# Reading a nanobody interface, one mutation at a time

The target is the C-terminal domain of a bacterial sugar fermentation stimulation protein; the sequence used here may be only one domain of it.

Target sequence: MRELLCRGKNCTLVENGIALFPDAVTARGLKHLVDFQQEIKGGHRAVMFYLIQRMDAEVFSPADMIDSAYSMELRKAVDNGLEILAYDVYLDLNKIYLNRKLPVRL

The binder is a nanobody, a single antibody domain that grips its target mainly through three loops, CDR1, CDR2 and CDR3. Its residues are numbered sequentially along the chain, not by an antibody scheme.

Starting design: QVQLVESGGGSVQAGGSLRLSCAASGSTYSILAMGWFRQAPGKEREGVAALLVVDGTPYYANSVKGRFTVSLDNAKNTVYLQMNSLKPEDTALYYCAAVVLTPPIRPPQIEYNYWGQGTQVTVSA

Structure prediction before any mutation:
């Protein structure tokens, strides 16, 4: 049975209007990308959802200068079928409010 | 699928403390936020405390600020609610809830879509 697998990542780093993930080297994040690629190979759909908790970003990109291994693996994962969504958001006690969808620049 | 199991409820006298736990299992990597809600008899369910899983940023109802602390152990996928300086009006059934990402994403919001069974907190005068 084909399944849809989703994982969220919080993004609070913005430089020059660019939301960037991660803000530090992330072995866990890298493993998630590798695992998703195996699931896609198995016939599943996978989505990475970037929650941008800033309102001053115009675009989302992986943070090449902070974690080049993550950035390379993200690009590889997308080439292999990973879907990416990025939204700027705000939260209250009861809900996560999606403001707008941001373009993704790999 | 996500399952949420609360524990730690009980009876205490006013001024006392309790610590609630909520263990999440199943497809836990899809959890965006976890929170605590409560419902007293004859009242609507209300949010008490919540946090965004990825960075631990907490949110509190005004009625509990300074008394309650929400926290997360990512390794155990467990959220805690430390409740200090308890008052009789804190008496309620306390629910753990999670916002689990389930595409398609539907603006303008994503809501708590998984809920525990609840754990009773009773505070006597």
């Amino acid at each position: 049975m084909r399944e849809l697998l989703c994982r969220g990542k919080n993004c609070t780093l913005v430089e020059n209007g660019i939301a960037l993930f991660p803000d530090a080297v992330t072995a866990r994040g890298l493993k998630h990308l590798v695992d998703f690629q195996q699931e896609i190979k198995g016939g599943h759909r996978a989505v990475m959802f970037y929650l941008i908790q800033r309102m001053d970003a115009e675009v989302f990109s992986p943070a090449d200068m902070i974690d080049s291994a993550y950035s390379m693996e993200l690009r590889k994962a997308v080439d292999n079928g990973l879907e990416i969504l990025a939204y700027d958001v705000y939260l209250d006690l009861n809900k996560i409010y999606l403001n707008r969808k941001l373009p993704v620049r790999l | 699928q996500v399952q949420l199991v609360e524990s730690g409820g009980g009876s205490v006298q006013a001024g006392g403390s309790l610590r609630l736990s909520c263990a999440a299992s199943g497809s836990t990597y899809s959890i965006l936020a976890m929170g605590w809600f409560r419902q007293a008899p004859g009242k609507e369910r209300e949010g008490v405390a919540a946090l965004l899983v990825v960075d631990g940023t907490p949110y509190y109802a005004n009625s509990v600020k300074g008394r309650f602390t929400v926290s997360l152990d990512n390794a155990k996928n467990t959220v805690y609610l430390q409740m200090n300086s308890l008052k009789p009006e804190d008496t309620a059934l306390y629910y753990c809830a999670a916002v689990v990402l389930t595409p398609p994403i539907r603006p303008p919001q994503i809501e708590y879509n998984y809920w525990g069974q609840g754990t009773q907190v009773t505070v006597s005068a």

Nobody has measured binding here: the structures and the effects described are all output from a structure prediction model.

The modelled site is mostly β-strand. Target residues Leu4, Cys6, Phe49, Leu51, Leu91, Ile96 and Leu98 make it largely greasy, while Arg7, Asn10, Asn94 and Lys95 add polar and charged spots. In the starting design, CDR3 covers the greasy strands with Leu101, Pro103, Ile105 and Ile110, and Glu111 pairs with the target's Lys95. CDR1 contributes Tyr29, Ser30 and Leu32, and CDR2 contributes Leu52, Val54, Asp55 and Tyr59.

Each candidate below changes the working design, which is the best one so far. It replaces the working design only if it is predicted to be better.

## P103A/P107W/Q109S

What happens when CDR3 loses two prolines and a glutamine, gaining a small alanine, a bulky tryptophan and a small serine?

Result: the candidate is inferior by the score, so the starting design remains the working design. Before the change, Pro103 packs against the target's Leu4 and Cys6, Gln109 lies on Lys95 and Tyr97, and Pro107 only grazes Leu98. The model gives no reliable placement for the new side chains. Alanine offers less greasy surface than proline, which may contribute, but three mutations together cannot be separated.

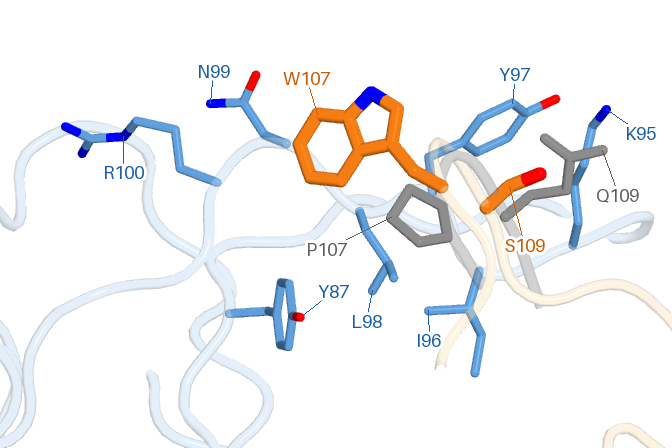
Q109S and P107W near target residues Lys95, Tyr97 and Leu98, with old side chains gray, new ones orange and the target's residues blue. In every panel, a dashed line is a polar contact in that particular model; the text goes by what most predictions agree on, which may be fewer bonds.

## S30Y

Ser30 is a small polar residue in CDR1. Can a large aromatic ring take its place?

Result: S30Y is predicted to be highly damaging, and the working design is unchanged. The serine side chain hydrogen-bonds to the backbone of the target's Cys6. With tyrosine the model finds no trustworthy pose. Tyrosine can also hydrogen-bond, so its much greater size is the likelier problem.

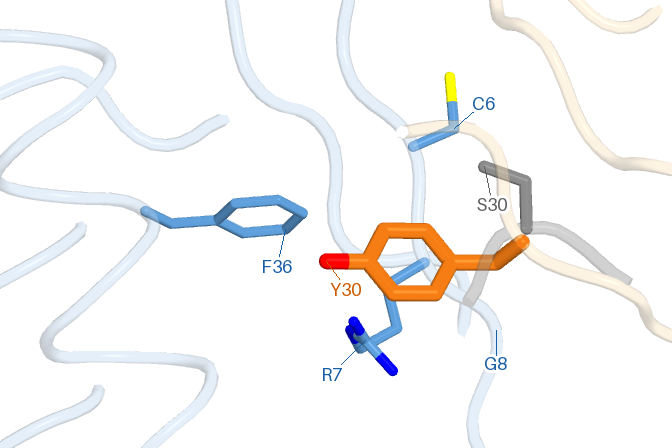
S30Y laid onto the earlier design's pose, near target residues Cys6, Arg7 and Gly8.

## P103A

Here one of the earlier mutations stands alone. How much does a single proline in CDR3 matter?

Result: P103A is predicted to bind far worse and is not carried forward. Pro103 rests on the target's Leu4 and Cys6, and the alanine version has no dependable pose. Since nothing else changes, the loss belongs to this position. It probably reflects the smaller greasy surface of alanine.

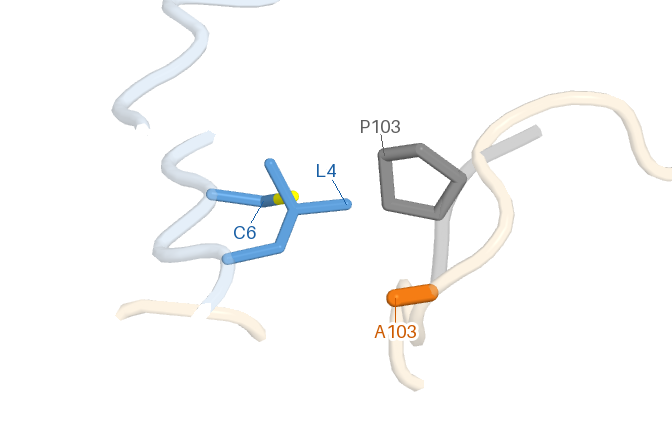
P103A laid onto the earlier design's pose, beside target residues Leu4 and Cys6.

## L101F/I105V/I110D

Three greasy CDR3 residues change at once: one becomes aromatic, one gets slightly smaller and one becomes negatively charged. Does the loop still suit its site?

Result: the candidate is far inferior by the score, and the working design stays. Leu101 had packed on the target's Cys6 and Phe49, Ile105 on Phe49 and Leu98, and Ile110 on Leu98. Ile110 also joins its backbone to that of Ile96. None of the replacements is placed with confidence. A charge against greasy Leu98 is a plausible culprit, though the other two mutations may share the blame.

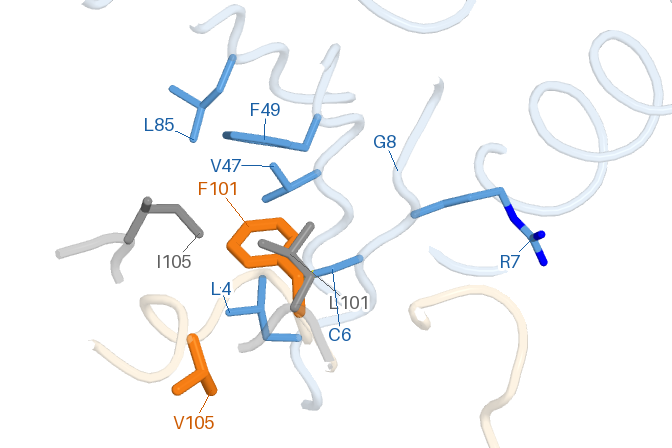
L101F and I105V laid onto the earlier design's pose, near target residues Cys6, Phe49 and Leu85.

## S30K/Y59W/P108V

This candidate touches all three loops, with a positive charge in CDR1, a larger aromatic in CDR2 and valine for proline in CDR3. Do they work together?

Result: they are predicted to bind far more weakly as a set, so none is kept. Ser30 gives up its side-chain bond to the backbone of Cys6, Tyr59 had packed on the target's Leu91 and Leu93, and Pro108 had shared a backbone hydrogen bond with Leu98. The new contacts cannot be read reliably. Lysine is long and charged where serine is small, which may hurt, but the set says nothing firm about Y59W alone.

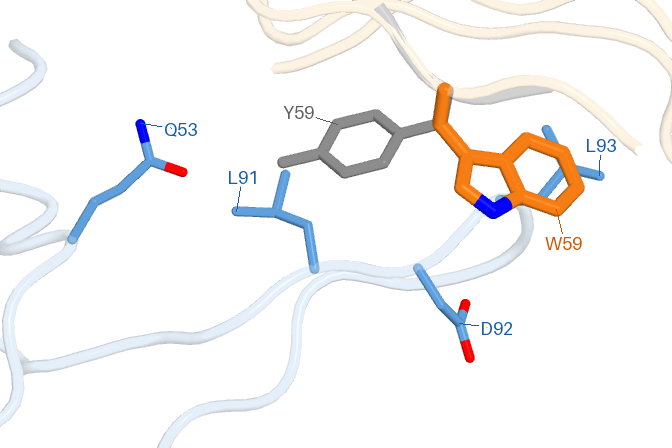
Y59W laid onto the earlier design's pose, near target residues Leu91, Asp92 and Leu93.

## P108T

Pro108 sits late in CDR3. Is threonine, similar in size but polar, an acceptable stand-in?

Result: P108T is predicted to bind worse, and proline stays. The backbone of Pro108 hydrogen-bonds with that of the target's Leu98, whereas Thr108 merely grazes Leu98. Ser30 also loses its bond to the backbone of Cys6. The lost hydrogen bonds fit the drop, although the contacts do not show why threonine causes them to go.

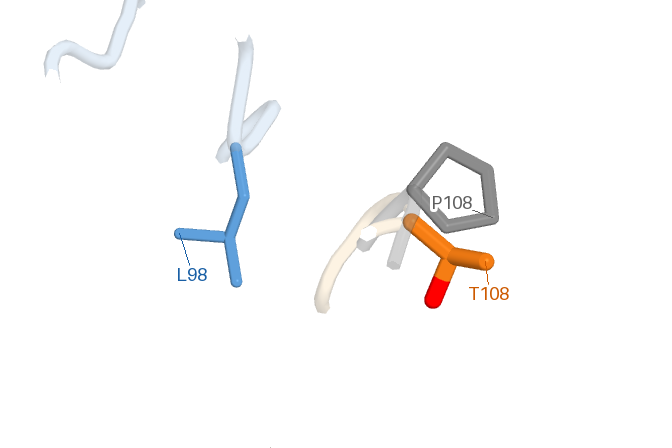
P108T beside target residue Leu98.

## P108W

What if the same position receives a very large aromatic side chain instead?

Result: P108W is predicted to be severely damaging, and the working design is again unchanged. The backbone link between Pro108 and Leu98 can no longer be confirmed, because the model settles on no reliable pose. Tryptophan's bulk is the simplest explanation for a spot where the recorded contact runs through the backbone.

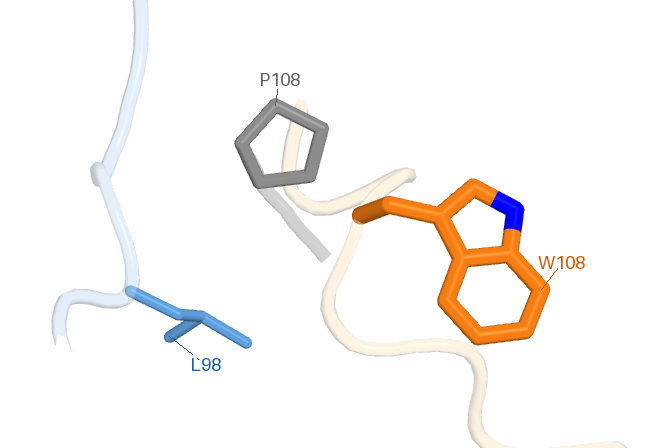
P108W laid onto the earlier design's pose, beside target residue Leu98.

## Y29D/Y59L/I110W

Two tyrosines disappear, one for a negative charge and one for leucine, while an isoleucine in CDR3 becomes tryptophan. What is the net effect?

Result: the candidate is inferior by the score and is set aside. Tyr29 had packed on the target's Arg7, Tyr59 on Leu91 and Leu93, and Ile110 on Leu98, with a backbone bond to Ile96. No new contact is placed with confidence. Aspartate could in principle attract Arg7, but it lacks tyrosine's broad ring. The three effects remain tangled.

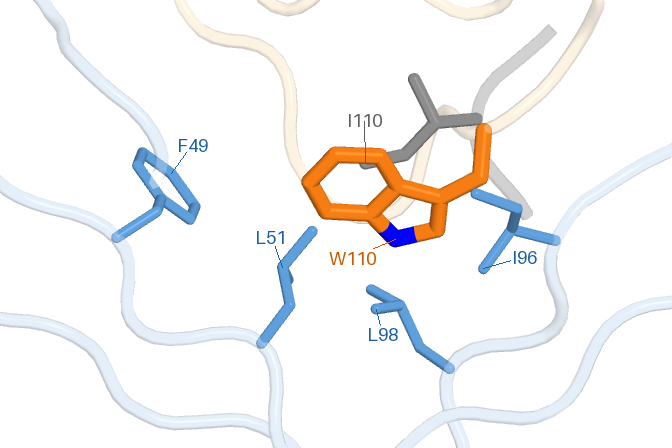
I110W near target residues Phe49, Ile96 and Leu98.

## V99L/I105V/Y112N

These are modest changes on paper: two swaps among greasy residues and one aromatic traded for a small polar side chain. Does CDR3 absorb them?

Result: the candidate is predicted to bind far worse, and the working design holds its place. Val99 had packed on the target's Ile96, Ile105 on Phe49 and Leu98, and Tyr112 on Asn94. The replacements have no dependable pose. Losing the tyrosine ring may matter most, but this combination cannot prove it.

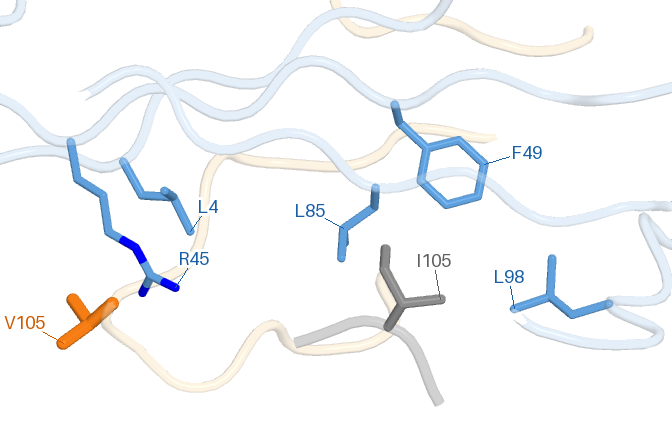
I105V laid onto the earlier design's pose, near target residues Phe49, Leu85 and Leu98.

## E111L

Glu111 faces a lysine on the target. What if its charge is replaced by a greasy side chain?

Result: E111L is predicted to be tolerated, scoring about the same, so the working design is left as it is. Glu111 forms a salt bridge with Lys95 and packs on it. Leu111 loses the salt bridge but still packs on Lys95, while Gln109 loses its contact with Tyr97. Continued packing along the lysine may offset the missing charge pair.

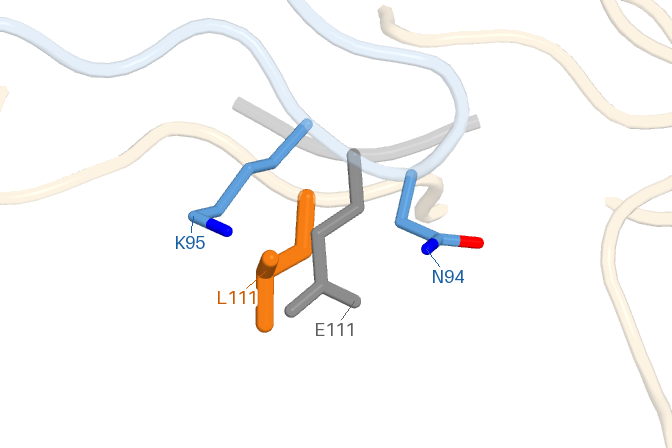
E111L near target residues Asn94 and Lys95.

## I110W

This mutation appeared earlier in a set of three. On its own, does a larger greasy surface at position 110 help?

Result: I110W is predicted to be damaging, and isoleucine stays. Yet Trp110 gains contacts, packing on the target's Phe49, Ile96 and Leu98 and keeping the backbone bond to Ile96. Ile105 also reaches Leu4, and Tyr112 gains a hydrogen bond to the backbone of Leu93. Against this, Ser30 loses its bond to the backbone of Cys6. That loss may count, but the contacts alone do not explain the result.

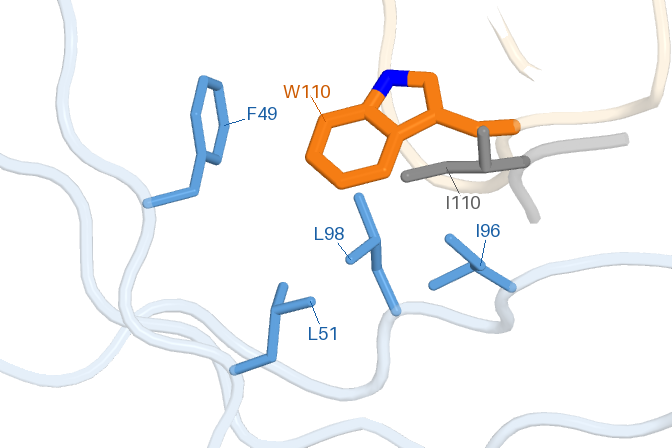
I110W near target residues Phe49, Leu51, Ile96 and Leu98.

## P103A/I105L/Q109P

CDR3 now loses one proline and gains another, while isoleucine becomes its isomer leucine. Does the rearranged loop still fit?

Result: the candidate is far inferior by the score and is not adopted. Pro103 had covered Leu4 and Cys6, Ile105 had packed on Phe49 and Leu98, and Gln109 had rested on Lys95 and Tyr97. The model offers no trustworthy replacement contacts. P103A is already harmful alone, so it probably contributes; the shares of the other two are unknown.

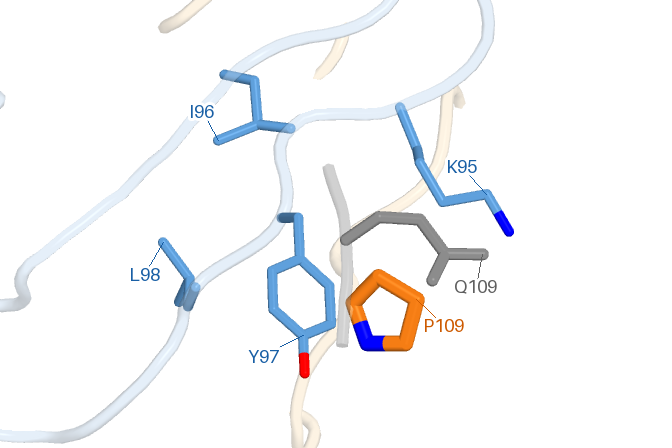
Q109P near target residues Lys95, Ile96 and Tyr97.

## L32D/Y59I/P103V

One mutation in each loop: a charge for a leucine, isoleucine for tyrosine and valine for proline. Can the interface take it?

Result: the candidate is predicted to bind far more weakly, and the working design persists. Leu32 had packed on the target's Leu51 and Ile96, Tyr59 on Leu91 and Leu93, and Pro103 on Leu4 and Cys6. None of the new residues has a reliable pose. Placing a negative charge among greasy neighbors is a likely cost, but not necessarily the only one.

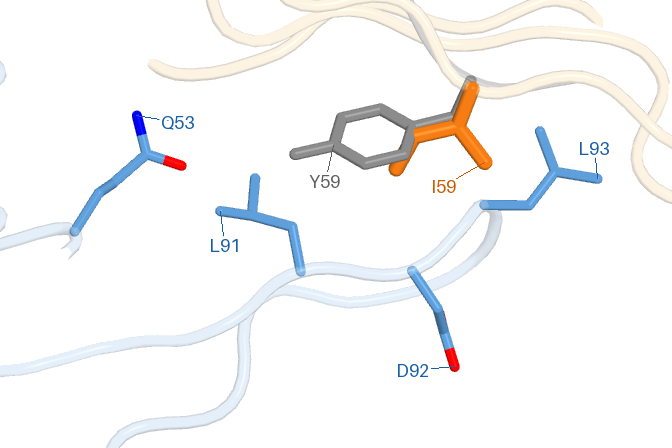
Y59I laid onto the earlier design's pose, near target residues Leu91, Asp92 and Leu93.

## S30F/A33V/I110D

CDR1 gains a phenylalanine and a valine, and CDR3 gains an aspartate. Does extra greasy bulk in one loop balance a charge in another?

Result: the candidate is predicted to be severely damaging, so nothing changes in the working design. Phenylalanine cannot replace the side-chain hydrogen bond from Ser30 to the backbone of Cys6, and Ile110 had packed on Leu98. Ala33 had only brushed Ile96. With no confident pose, A33V cannot be judged separately.

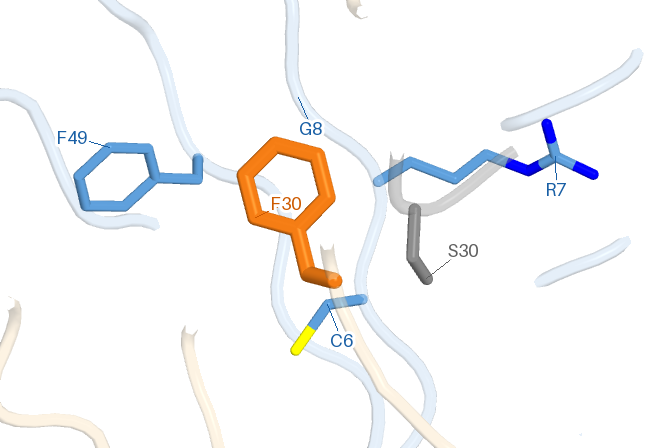
S30F near target residues Cys6, Arg7 and Phe49.

## A33L

Ala33 lies in CDR1, close to the edge of the contact area. What does a larger greasy side chain do there?

Result: A33L is predicted to bind far better and becomes the new working design. Leu33 itself only skims the target's Asp92 and Ile96. Elsewhere, Ile105 now packs on Tyr87 and Tyr112 hydrogen-bonds to the backbone of Leu93, while Gln109 loses Tyr97 and Glu111 keeps only its salt bridge with Lys95. The added greasy bulk may help, but these contacts do not account for so large a gain.

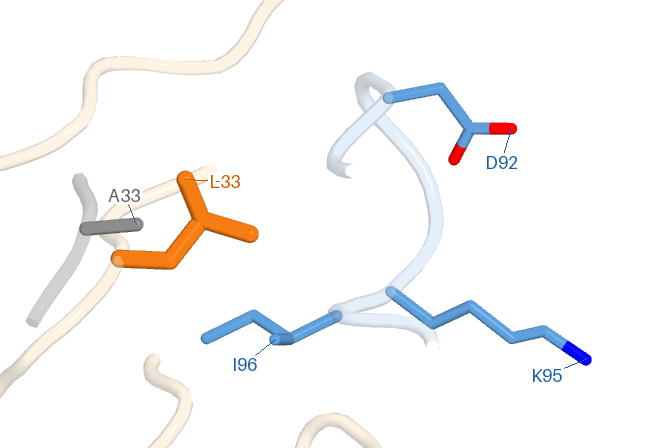
A33L near target residues Asp92, Lys95 and Ile96.

## P103A, with Leu33 in place

The background has changed. Does Pro103 still matter?

Result: P103A is predicted to bind worse, so the working design keeps its proline. Pro103 now packs on the target's Leu4, Cys6 and Val47, whereas Ala103 keeps only Leu4. Ile105 also loses Tyr87. The smaller side chain covering less greasy surface is a reasonable explanation.

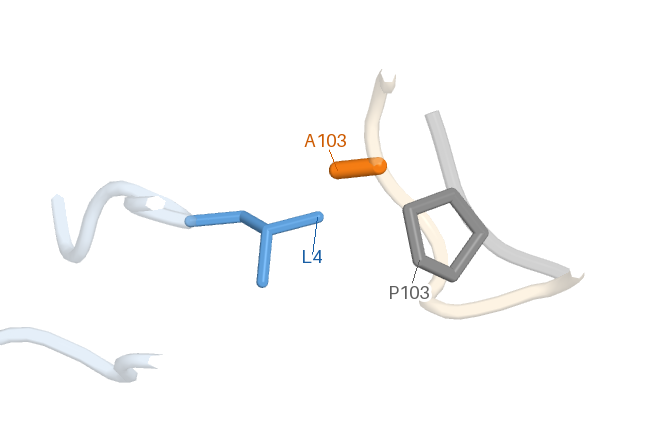
P103A beside target residue Leu4, with the old binder laid onto the new pose.

## Y59W/V99I/Q109S

A larger aromatic in CDR2 joins a slightly larger greasy residue and a smaller polar one in CDR3. How does the set fare?

Result: the candidate is superior by the score and becomes the working design. Trp59 keeps Tyr59's packing on the target's Leu91, Asp92 and Leu93. Ile99 packs on Lys95 and Ile96, where Val99 only touched Ile96. Ser109 trades packing on Lys95 for light contacts from Lys95 to Leu98, and Leu52 loses its packing on Leu91. The extra greasy surface of Ile99 may help, but the gain belongs to the set.

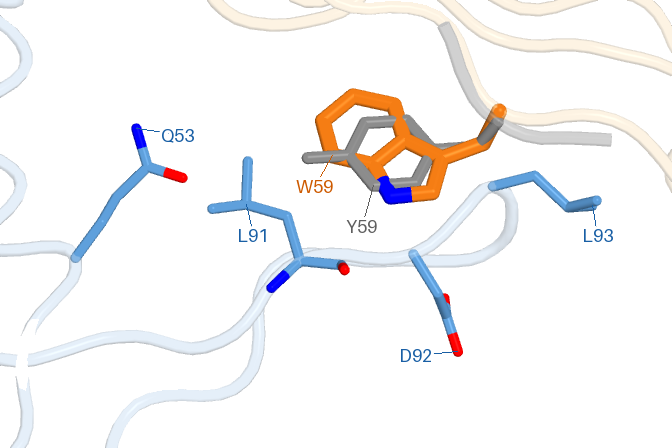
Y59W near target residues Leu91, Asp92 and Leu93.

## E111Q

Glutamine is nearly the same size as glutamate but uncharged. Does removing only the charge matter?

Result: E111Q is predicted to be neutral, with a score about equal to that of the working design, which therefore stays. Glu111 makes a salt bridge with the target's Lys95; Gln111 packs on the same lysine without one. That contact may compensate for the lost charge pair.

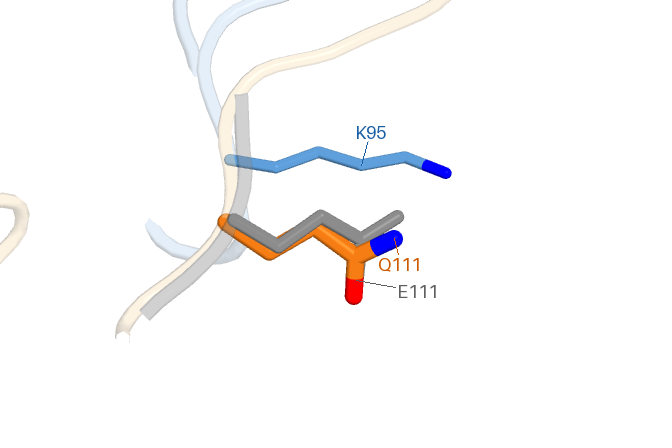
E111Q beside target residue Lys95.

## Y29F/L52N/S109K

Tyrosine loses its hydroxyl, a CDR2 leucine turns polar and the new serine becomes a lysine. Does the interface accept all three?

Result: the candidate is predicted to bind far worse and is rejected. Tyr29 had packed on the target's Leu5, Leu52 had lightly touched Asn10, Gln53 and Leu91, and Ser109 had lightly touched the stretch from Lys95 to Leu98. No replacement is placed reliably. Lys109 may repel the target's Lys95, though its share cannot be isolated.

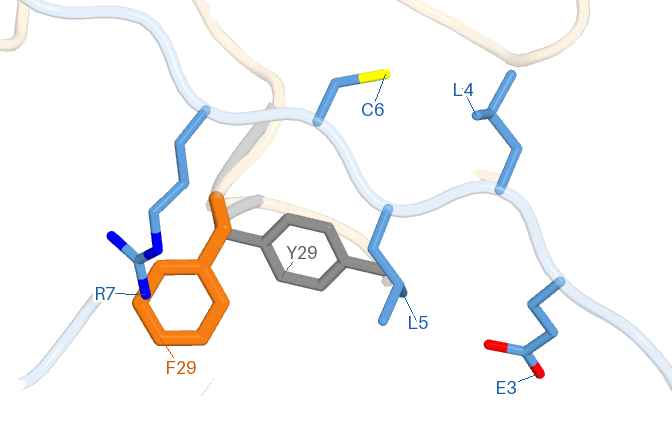
Y29F laid onto the earlier design's pose, near target residues Leu5, Cys6 and Arg7.

## The best design

The overall best is the starting design plus A33L/Y59W/V99I/Q109S. It is far superior by the score to the start, and its interface is predicted with confidence.

Final design: QVQLVESGGGSVQAGGSLRLSCAASGSTYSILLMGWFRQAPGKEREGVAALLVVDGTPWYANSVKGRFTVSLDNAKNTVYLQMNSLKPEDTALYYCAAIVLTPPIRPPSIEYNYWGQGTQVTVSA

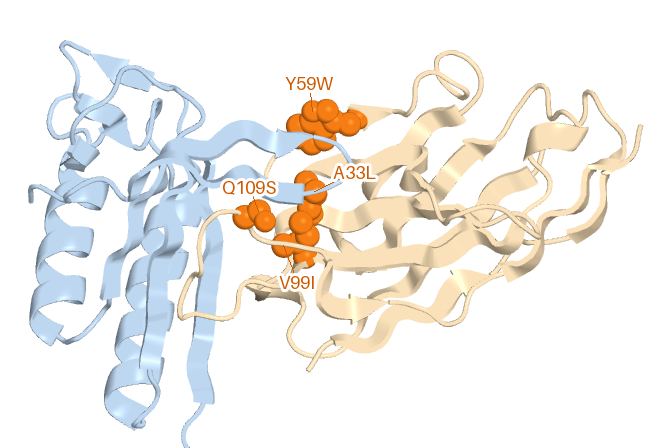
The whole final complex, with the target pale blue, the binder pale orange and the changed side chains as orange spheres.

## What this target wants from a binder

The predictions favor a greasy CDR3 laid along the target's strands. Position 103 has the clearest evidence: proline covers Leu4 and Cys6, and alanine is worse in both backgrounds. Leu101, Ile105 and Ile110 cover Phe49, Leu98 and their neighbors. Tryptophan at 110 is worse even alone, so more contact is not automatically better. Aspartate there appears only in poor combinations.

Position 108 works through its backbone, and proline is favored over threonine and tryptophan. Position 30 favors a small serine that can hydrogen-bond to the backbone of Cys6; tyrosine fails alone, and lysine and phenylalanine fail in company.

Leucine at 33 brings the largest isolated gain, for reasons the contacts leave partly open. A broad aromatic at 59 suits Leu91 and Leu93, and isoleucine at 99 suits Ile96, but tryptophan, isoleucine and Ser109 are supported only as a set. Position 111 is forgiving: glutamate, glutamine and leucine score about alike, so the salt bridge to Lys95 seems optional.

The predictions advise against trimming Pro103 or forcing bulk into positions 30 and 108. More tentatively, they also advise against putting charge on the greasy strands or a lysine near Lys95.